A single tryptophan sits among the helices and loops that form this site on RecX, a regulatory protein from a Bacillota bacterium. The binder was a nanobody (VHH) of 122 residues, numbered sequentially along the chain rather than by an antibody scheme. All structures and effects described here came from computational prediction, not from measurement.

Target sequence: MTRKQNQKNQKPNNPKERAVRLLSYRNYTSAELRERLEREDYSLDEIESAIGWLEEIGYLNDQTTAELWVDHRNRFRPTGIYGLKRELEQKGVDAEIIDAVINTPEEDYDLALKLAKTRLERLKNLPTQKQYQRTAGLLQRRGFSWDVINKVLGSLFNSSLDTDL

Starting nanobody: QVQLVESGGGSVQAGGSLRLSCAASGSNFILNEMGWYRQAPGKQRELVAAIIGLGIIEYADFVKGRFTISRDNAKNTVYLQMNSLKPEDTAVYYCKASVRYLSSGPYRYDYWGQGTQVTVSS

In silico complex, binder last:
């Protein structure tokens, strides 16, 4: 088969068409889509024109994409404010957007409390000190702040810590 | 606007395998989530596996490596390969797609399949 057949499988000359196809498969931040198109050897001028057009017509929106990320984390893998910020920074989301979409301290507390309670169901057979230590470690690894962690642990272990052996 | 076509359910003996398929049809949308949930009698519907926006795959804890979700990028189709099936996997399995229409701004729309029965006998 000749150049005609191979052209069916090659990237479009216009990055707008390629970008629309990529967005039909998943959401991207502007930074992620830019990086992908650069790896596919589109010129910077072409890429920035495509990004600007996609933002104008609503196909790209970093606010919406960041909100989706936070929603999915809250539903499937509760992640504290520091963790969410780091992940969104790694995706190239602007700091103003990050600050607007991350959980409030109250939401963070509620998520951490729910996660801690679920984990404690699996730790019932351990001594209270080990339950405390493992729950704290989980919350820390998920990027919850020390203020939230201490508040959650205080709520769950207060009577045990006061009187515990 | 978005229509989900499920296939692949049925009956199998414990230790067996099934492969579920779900195709999302329609145009002018961005997929936020596509995957599988299940509901056993007397229980609430629960996640099994999903491919979430930004390309993240999530599995429920009970899957423990037995199931694999995959997507055919060209067809908006997800597959759930279910191996080492157990009687407790018996449930109605629902395909879910969550989309954002390009004409509707930030609003998210969820679509569910009709469900397919999976029955695992001892």
């Amino acid at each position: 088969m000749t150049r005609k057949q191979n052209q069916k499988n090659q990237k479009p000359n216009n990055p707008k068409e390629r970008a629309v196809r990529l967005l039909s498969y998943r959401n991207y931040t502007s930074a992620e889509l830019r990086e992908r198109l650069e790896r596919e050897d589109y010129s910077l001028d072409e890429i920035e024109s495509a990004i600007g057009w996609l933002e104008e017509i609503g196909y790209l929106n970093d606010q919406t994409t960041a909100e989706l990320w936070v929603d999915h984390r809250n539903r499937f893998r509760p992640t504290g404010i520091y963790g969410l910020k780091r992940e969104l920074e790694q995706k190239g989301v602007d700091a103003e957007i990050i600050d607007a979409v991350i959980n409030t301290p109250e939401e963070d507390y509620d998520l951490a409390l729910k996660l801690a309670k679920t984990r404690l169901e699996r730790l019932k057979n351990l001594p209270t000190q080990k339950q405390y230590q493992r729950t704290a470690g989980l919350l820390q690894r998920r990027g919850f702040s020390w203020d939230v962690i201490n508040k959650v642990l205080g709520s769950l272990f207060n009577s045990s810590l006061d009187t515990d052996l | 606007q978005v229509q989900l076509v499920e296939s692949g359910g049925g009956s199998v003996q414990a230790g067996g395998s099934l492969r579920l398929s779900c195709a999302a049809s329609g145009s002018n949308f961005i997929l936020n989530e596509m995957g599988w949930y299940r509901q056993a009698p007397g229980k609430q519907r629960e996640l099994v596996a999903a491919i979430i926006g930004l390309g993240i795959i999530e599995y429920a804890d009970f899957v423990k490596g037995r199931f694999t979700i995959s997507r055919d990028n060209a067809k908006n189709t997800v597959y759930l390969q279910m191996n080492s099936l157990k009687p407790e996997d018996t449930a109605v399995y629902y395909c879910k797609a969550s989309v954002r229409y390009l004409s509707s701004g930030p609003y998210r729309y969820d679509y569910w399949g009709q469900g397919t029965q999976v029955t695992v006998s001892s």

The starting nanobody served as the current lead, although it could not be placed on RecX with confidence. The first candidate changed G to R at position 55, in CDR2, and ranked worse. Neither version settled into a reliable binding mode, so contacts offered no explanation, and glycine stayed.

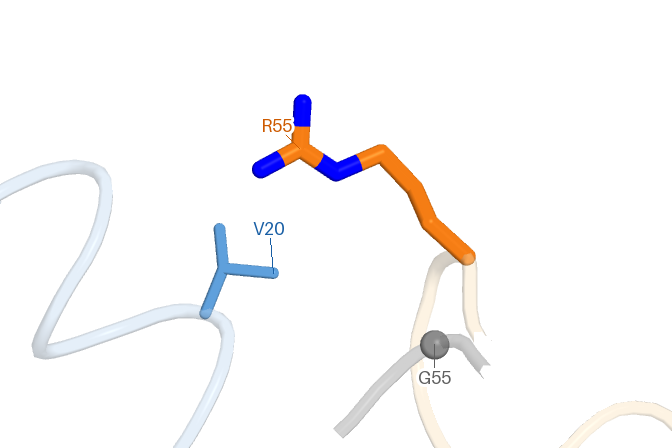
G to R at position 55 near target V20, with the old binder overlaid on the new pose; close-ups show the old side chain in gray, the new in orange and target residues in blue. Throughout, dashed lines are the polar contacts of just the one model drawn; only those that persist from model to model count as bonds in the text.

R to S at position 100, in CDR3, was predicted to be deleterious. Placement was again uncertain before and after, leaving the cause unknown. The arginine was kept.

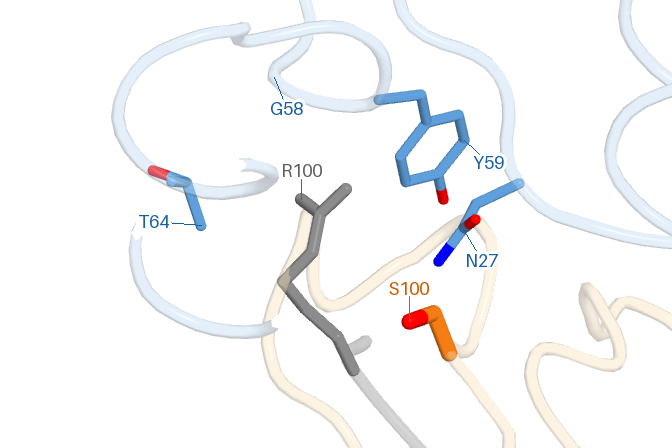
R to S at position 100, with target N27, G58, Y59 and T64.

With G to V at position 53, in CDR2, computed binding went up. The nanobody now had a credible pose, in which the valine lay against target L68, W69 and H72 and its backbone formed a hydrogen bond with H72. A small branched hydrocarbon suits a patch of leucine and aromatic rings, and it probably supplied an anchor that glycine could not. This candidate became the current lead.

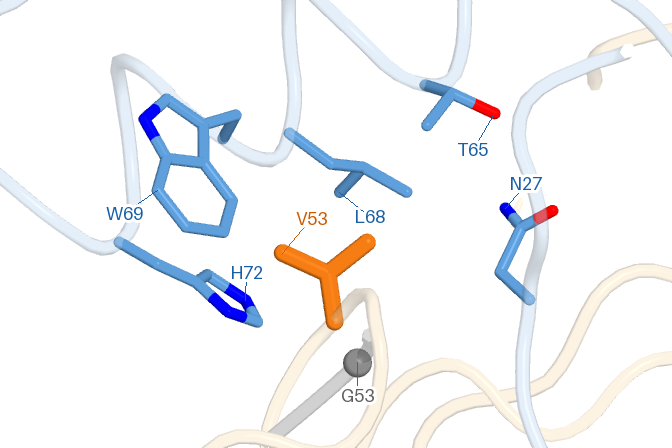
G to V at position 53, with target N27, T65, L68, W69 and H72.

Changing N to W at position 32, in CDR1, was predicted to be severely damaging. The asparagine had made a hydrogen bond to target N27 while resting against L68; with tryptophan, the complex could no longer be modelled reliably. The large indole probably neither fitted the space nor replaced the amide's bond, and it was discarded.

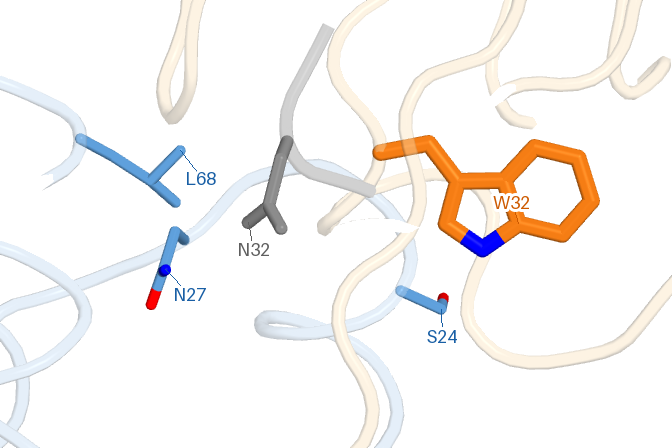
N to W at position 32, overlaid on the earlier pose, with target S24, N27 and L68.

The candidate with L to P at position 102, in CDR3, was predicted to bind far better. Leucine had touched target Y59, whereas proline met both G58 and Y59. Elsewhere, binder N28 gained a hydrogen bond to target Y59, and binder F29 reached target S24. There were apparent costs: binder I52 lost target F76, and binder R108 left target L68 and came near the like charge of R75. Proline's compact ring may have fitted the target loop closely while stiffening CDR3. The current lead now carried V53 and P102.

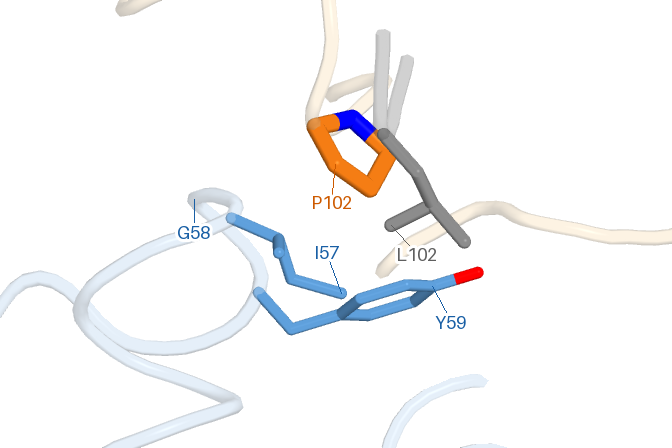
L to P at position 102, with target I57, G58 and Y59.

I to T at position 52, in CDR2, ranked far worse and was dropped. Isoleucine had leaned on the ring of target H72, but the threonine version had no dependable pose. Threonine keeps the branching while being shorter and more polar, which suggested that hydrocarbon bulk mattered here.

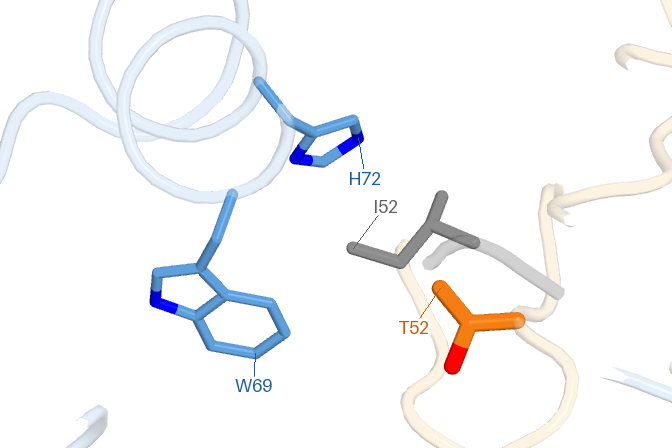
I to T at position 52, overlaid on the earlier pose, with target W69 and H72.

Computed binding fell steeply with G to S at position 55. The glycine had only grazed target R26, yet adding even a small side chain left the placement uncertain. So faint a contact did not explain the loss; CDR2 may have needed a backbone shape that glycine adopts most easily.

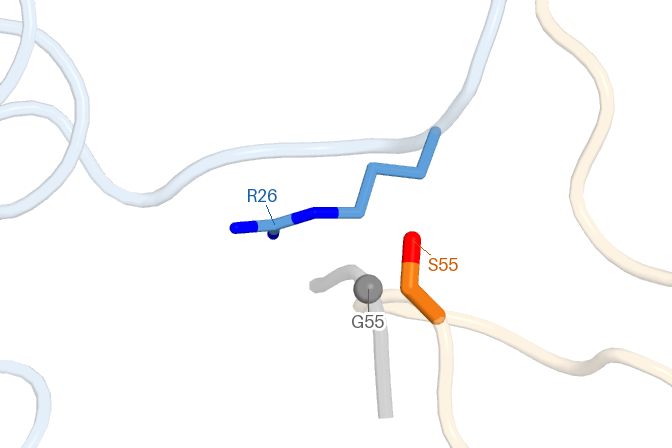
G to S at position 55, with target R26.

I to T at position 56, also in CDR2, was predicted to be strongly deleterious. Isoleucine had rested on target W69, and with threonine no trustworthy pose remained. A short polar side chain probably covered the broad indole too poorly, so the current lead was unchanged.

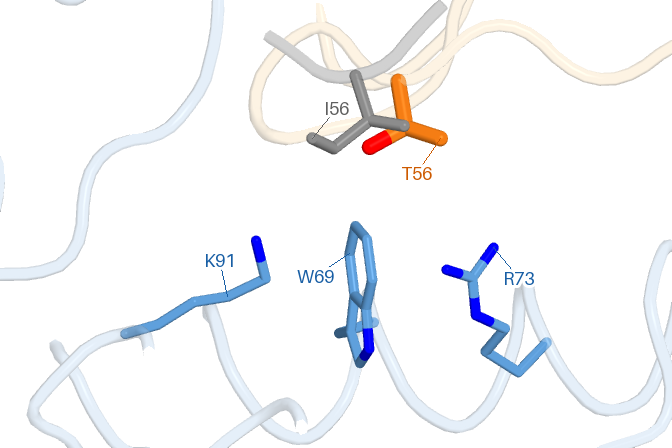
I to T at position 56, with target W69, R73 and K91.

The substitution of G to L at position 55 was predicted to bind much worse. Glycine's light touch on target R26 gave way to an unresolved binding mode. Charged, small polar and hydrophobic replacements had now all ranked below glycine, pointing to a constraint of backbone shape or space rather than side-chain chemistry.

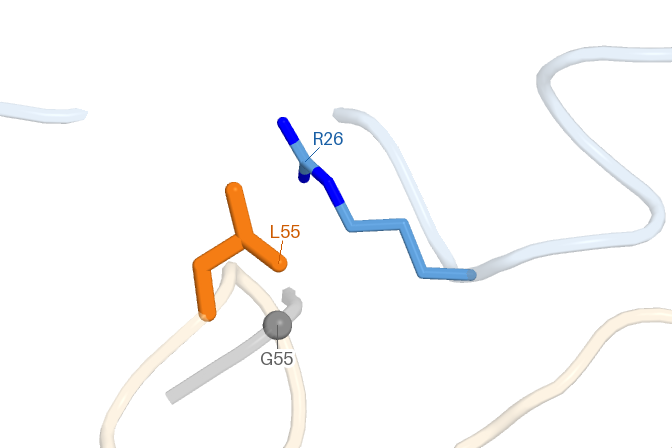
G to L at position 55, with target R26.

For I to F at position 30, in CDR1, the prediction was highly damaging. Isoleucine had nestled among target L23, N27 and Y59, while the phenylalanine candidate could not be positioned with confidence. Both residues are hydrophobic, so the likely problem was fitting a larger, flat ring into that space. Isoleucine was retained.

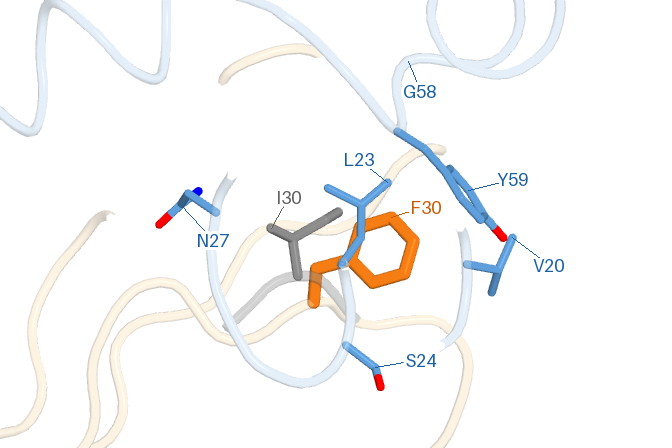
I to F at position 30, with target V20, L23, S24, N27, G58 and Y59.

I to Y at position 56 was predicted to be advantageous. Tyrosine preserved isoleucine's contact with target W69 and extended to K91. Binder E58 also came up against target F76 and R77, and the backbone hydrogen bond from binder V53 to target H72, absent in the preceding lead, returned. An aromatic ring can cover both an indole and the hydrocarbon stem of a lysine, which may explain why it succeeded where threonine had not. Y56 joined V53 and P102 in the current lead.

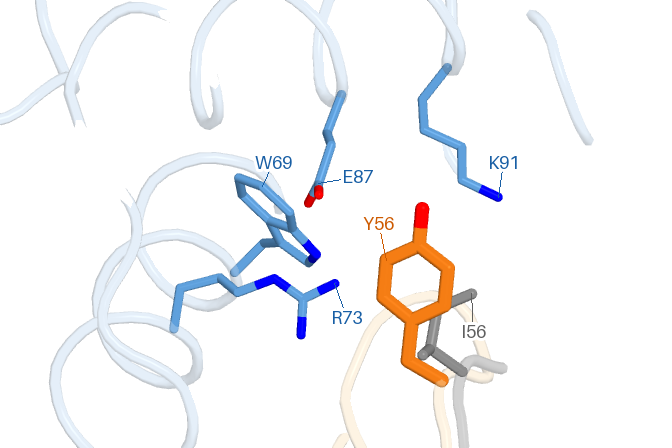
I to Y at position 56, with target W69, R73, E87 and K91.

With I to S at position 52, computed binding dropped sharply. In the current lead this isoleucine touched both target H72 and F76, and serine left the complex without a convincing pose. As with threonine, a smaller polar residue seemed unable to do the work of a hydrocarbon against these rings.

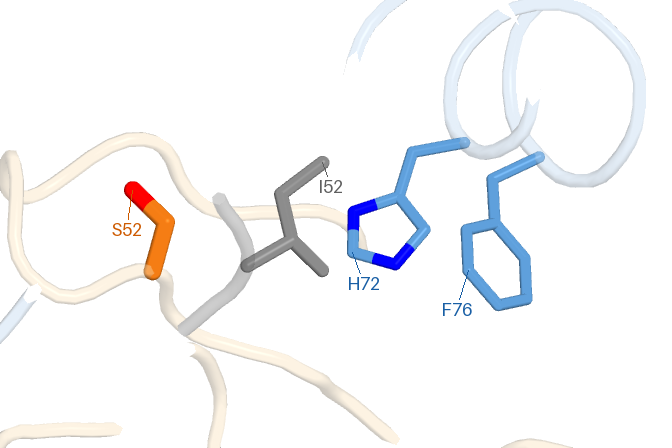
I to S at position 52, overlaid on the earlier pose, with target H72 and F76.

Y to F at position 56 ranked worse. Phenylalanine still met target W69 and K91, and binder L31 gained a contact with target S24. However, binder N32 lost target L68, and binder V53 lost both its packing and its hydrogen bond with target H72. The tyrosine hydroxyl may have helped seat CDR2, although no bond made by that group was identified. Tyrosine stayed.

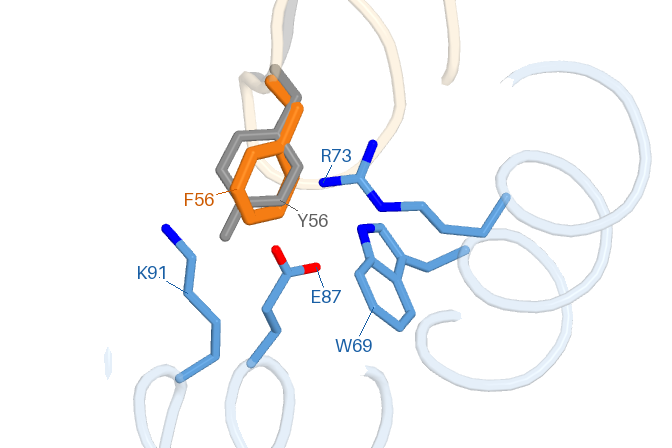
Y to F at position 56, with target W69, R73, E87 and K91.

E to D at position 33, in CDR1, was predicted to be very damaging. Glutamate had brushed target H72, R75 and F76, whereas aspartate brushed only H72. Binder N32 and V53 both lost target L68, and the hydrogen bond between V53 and target H72 disappeared. Since the charge was unchanged, the shorter side chain probably disturbed the seating of its neighbours. It was not adopted.

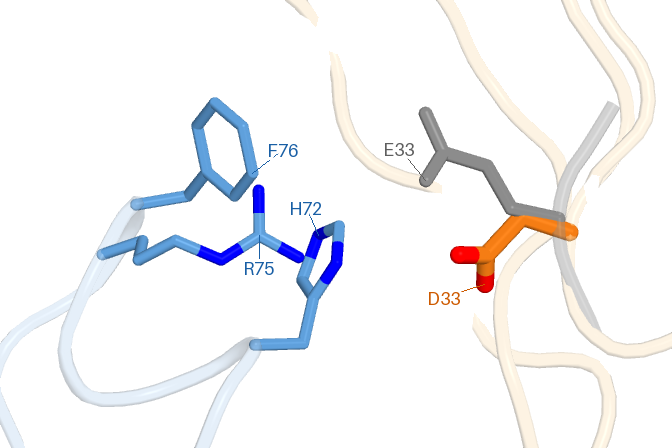
E to D at position 33, with target H72, R75 and F76.

The candidate with R to I at position 108, in CDR3, was predicted to bind far worse. In the current lead, arginine lay along target L68 and formed a salt bridge with D71, despite the nearby positive R75. With isoleucine the nanobody shifted, and the new residue made only a glancing contact with target S24. Binder N28 lost its hydrogen bond to target Y59, and binder V53 came away from target H72. The salt bridge and long stem apparently mattered more than relief from repulsion, and arginine remained.

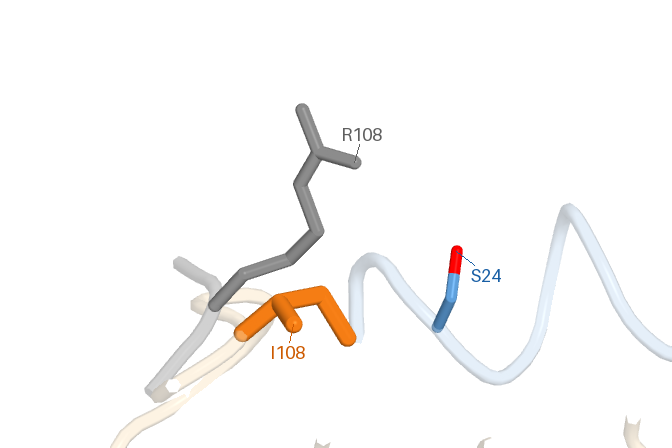
R to I at position 108, with the old binder overlaid on the new pose and target S24 drawn.

P to Y at position 102 ranked much worse. Tyrosine kept proline's contact with target Y59 but not with G58. Binder E33 gained a salt bridge to target R75, but binder N28, F29 and I30 lost their respective contacts with target Y59, S24 and L23. Like leucine, tyrosine is larger and less constrained than proline, and it may have kept CDR1 from settling against the target.

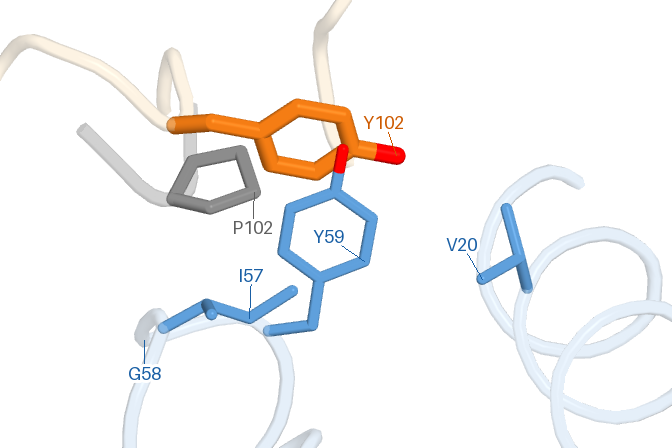
P to Y at position 102, with target V20, I57, G58 and Y59.

The best design overall carried G to V at position 53, I to Y at position 56 and L to P at position 102. It ranked far better than the start and had a confidently predicted interface.

Final nanobody: QVQLVESGGGSVQAGGSLRLSCAASGSNFILNEMGWYRQAPGKQRELVAAIIVLGYIEYADFVKGRFTISRDNAKNTVYLQMNSLKPEDTAVYYCKASVRYPSSGPYRYDYWGQGTQVTVSS

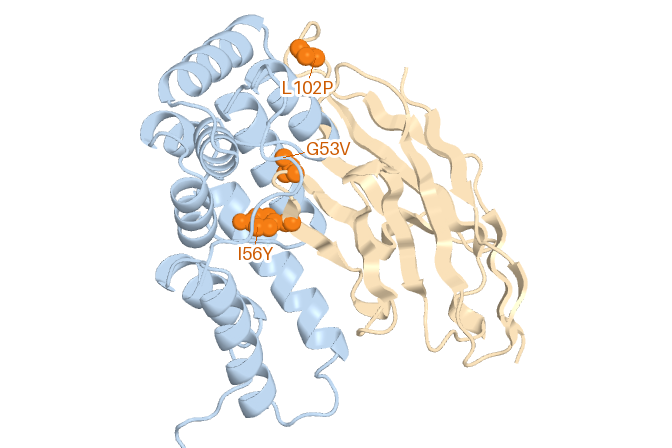
The whole final complex, with the target in pale blue, the binder in pale orange and side chains that differ from the start as orange spheres.

The predictions favored a binder that covered target L68, W69, H72 and F76 with well-fitted CDR2 side chains: isoleucine at 52, valine at 53 and tyrosine at 56, with glycine preserved at 55. Binder L54, never varied, spanned target N27, W69 and K91, among others. Around target L23, N27, G58 and Y59, they favored isoleucine at binder position 30, a small hydrogen-bonding amide at 32 and a compact proline at 102. Long charged side chains were preferred at three binder positions: glutamate at 33, arginine at 100, which in the final model bonded to the backbone of target G58 and Y59, and arginine at 108, paired with target D71.

The predictions disfavored small polar residues at binder positions 52 and 56, bulky aromatics at 30, 32 and 102, and every side chain tried at 55. They also argued against shortening E33, replacing either arginine with a short uncharged residue, or removing the hydroxyl of Y56.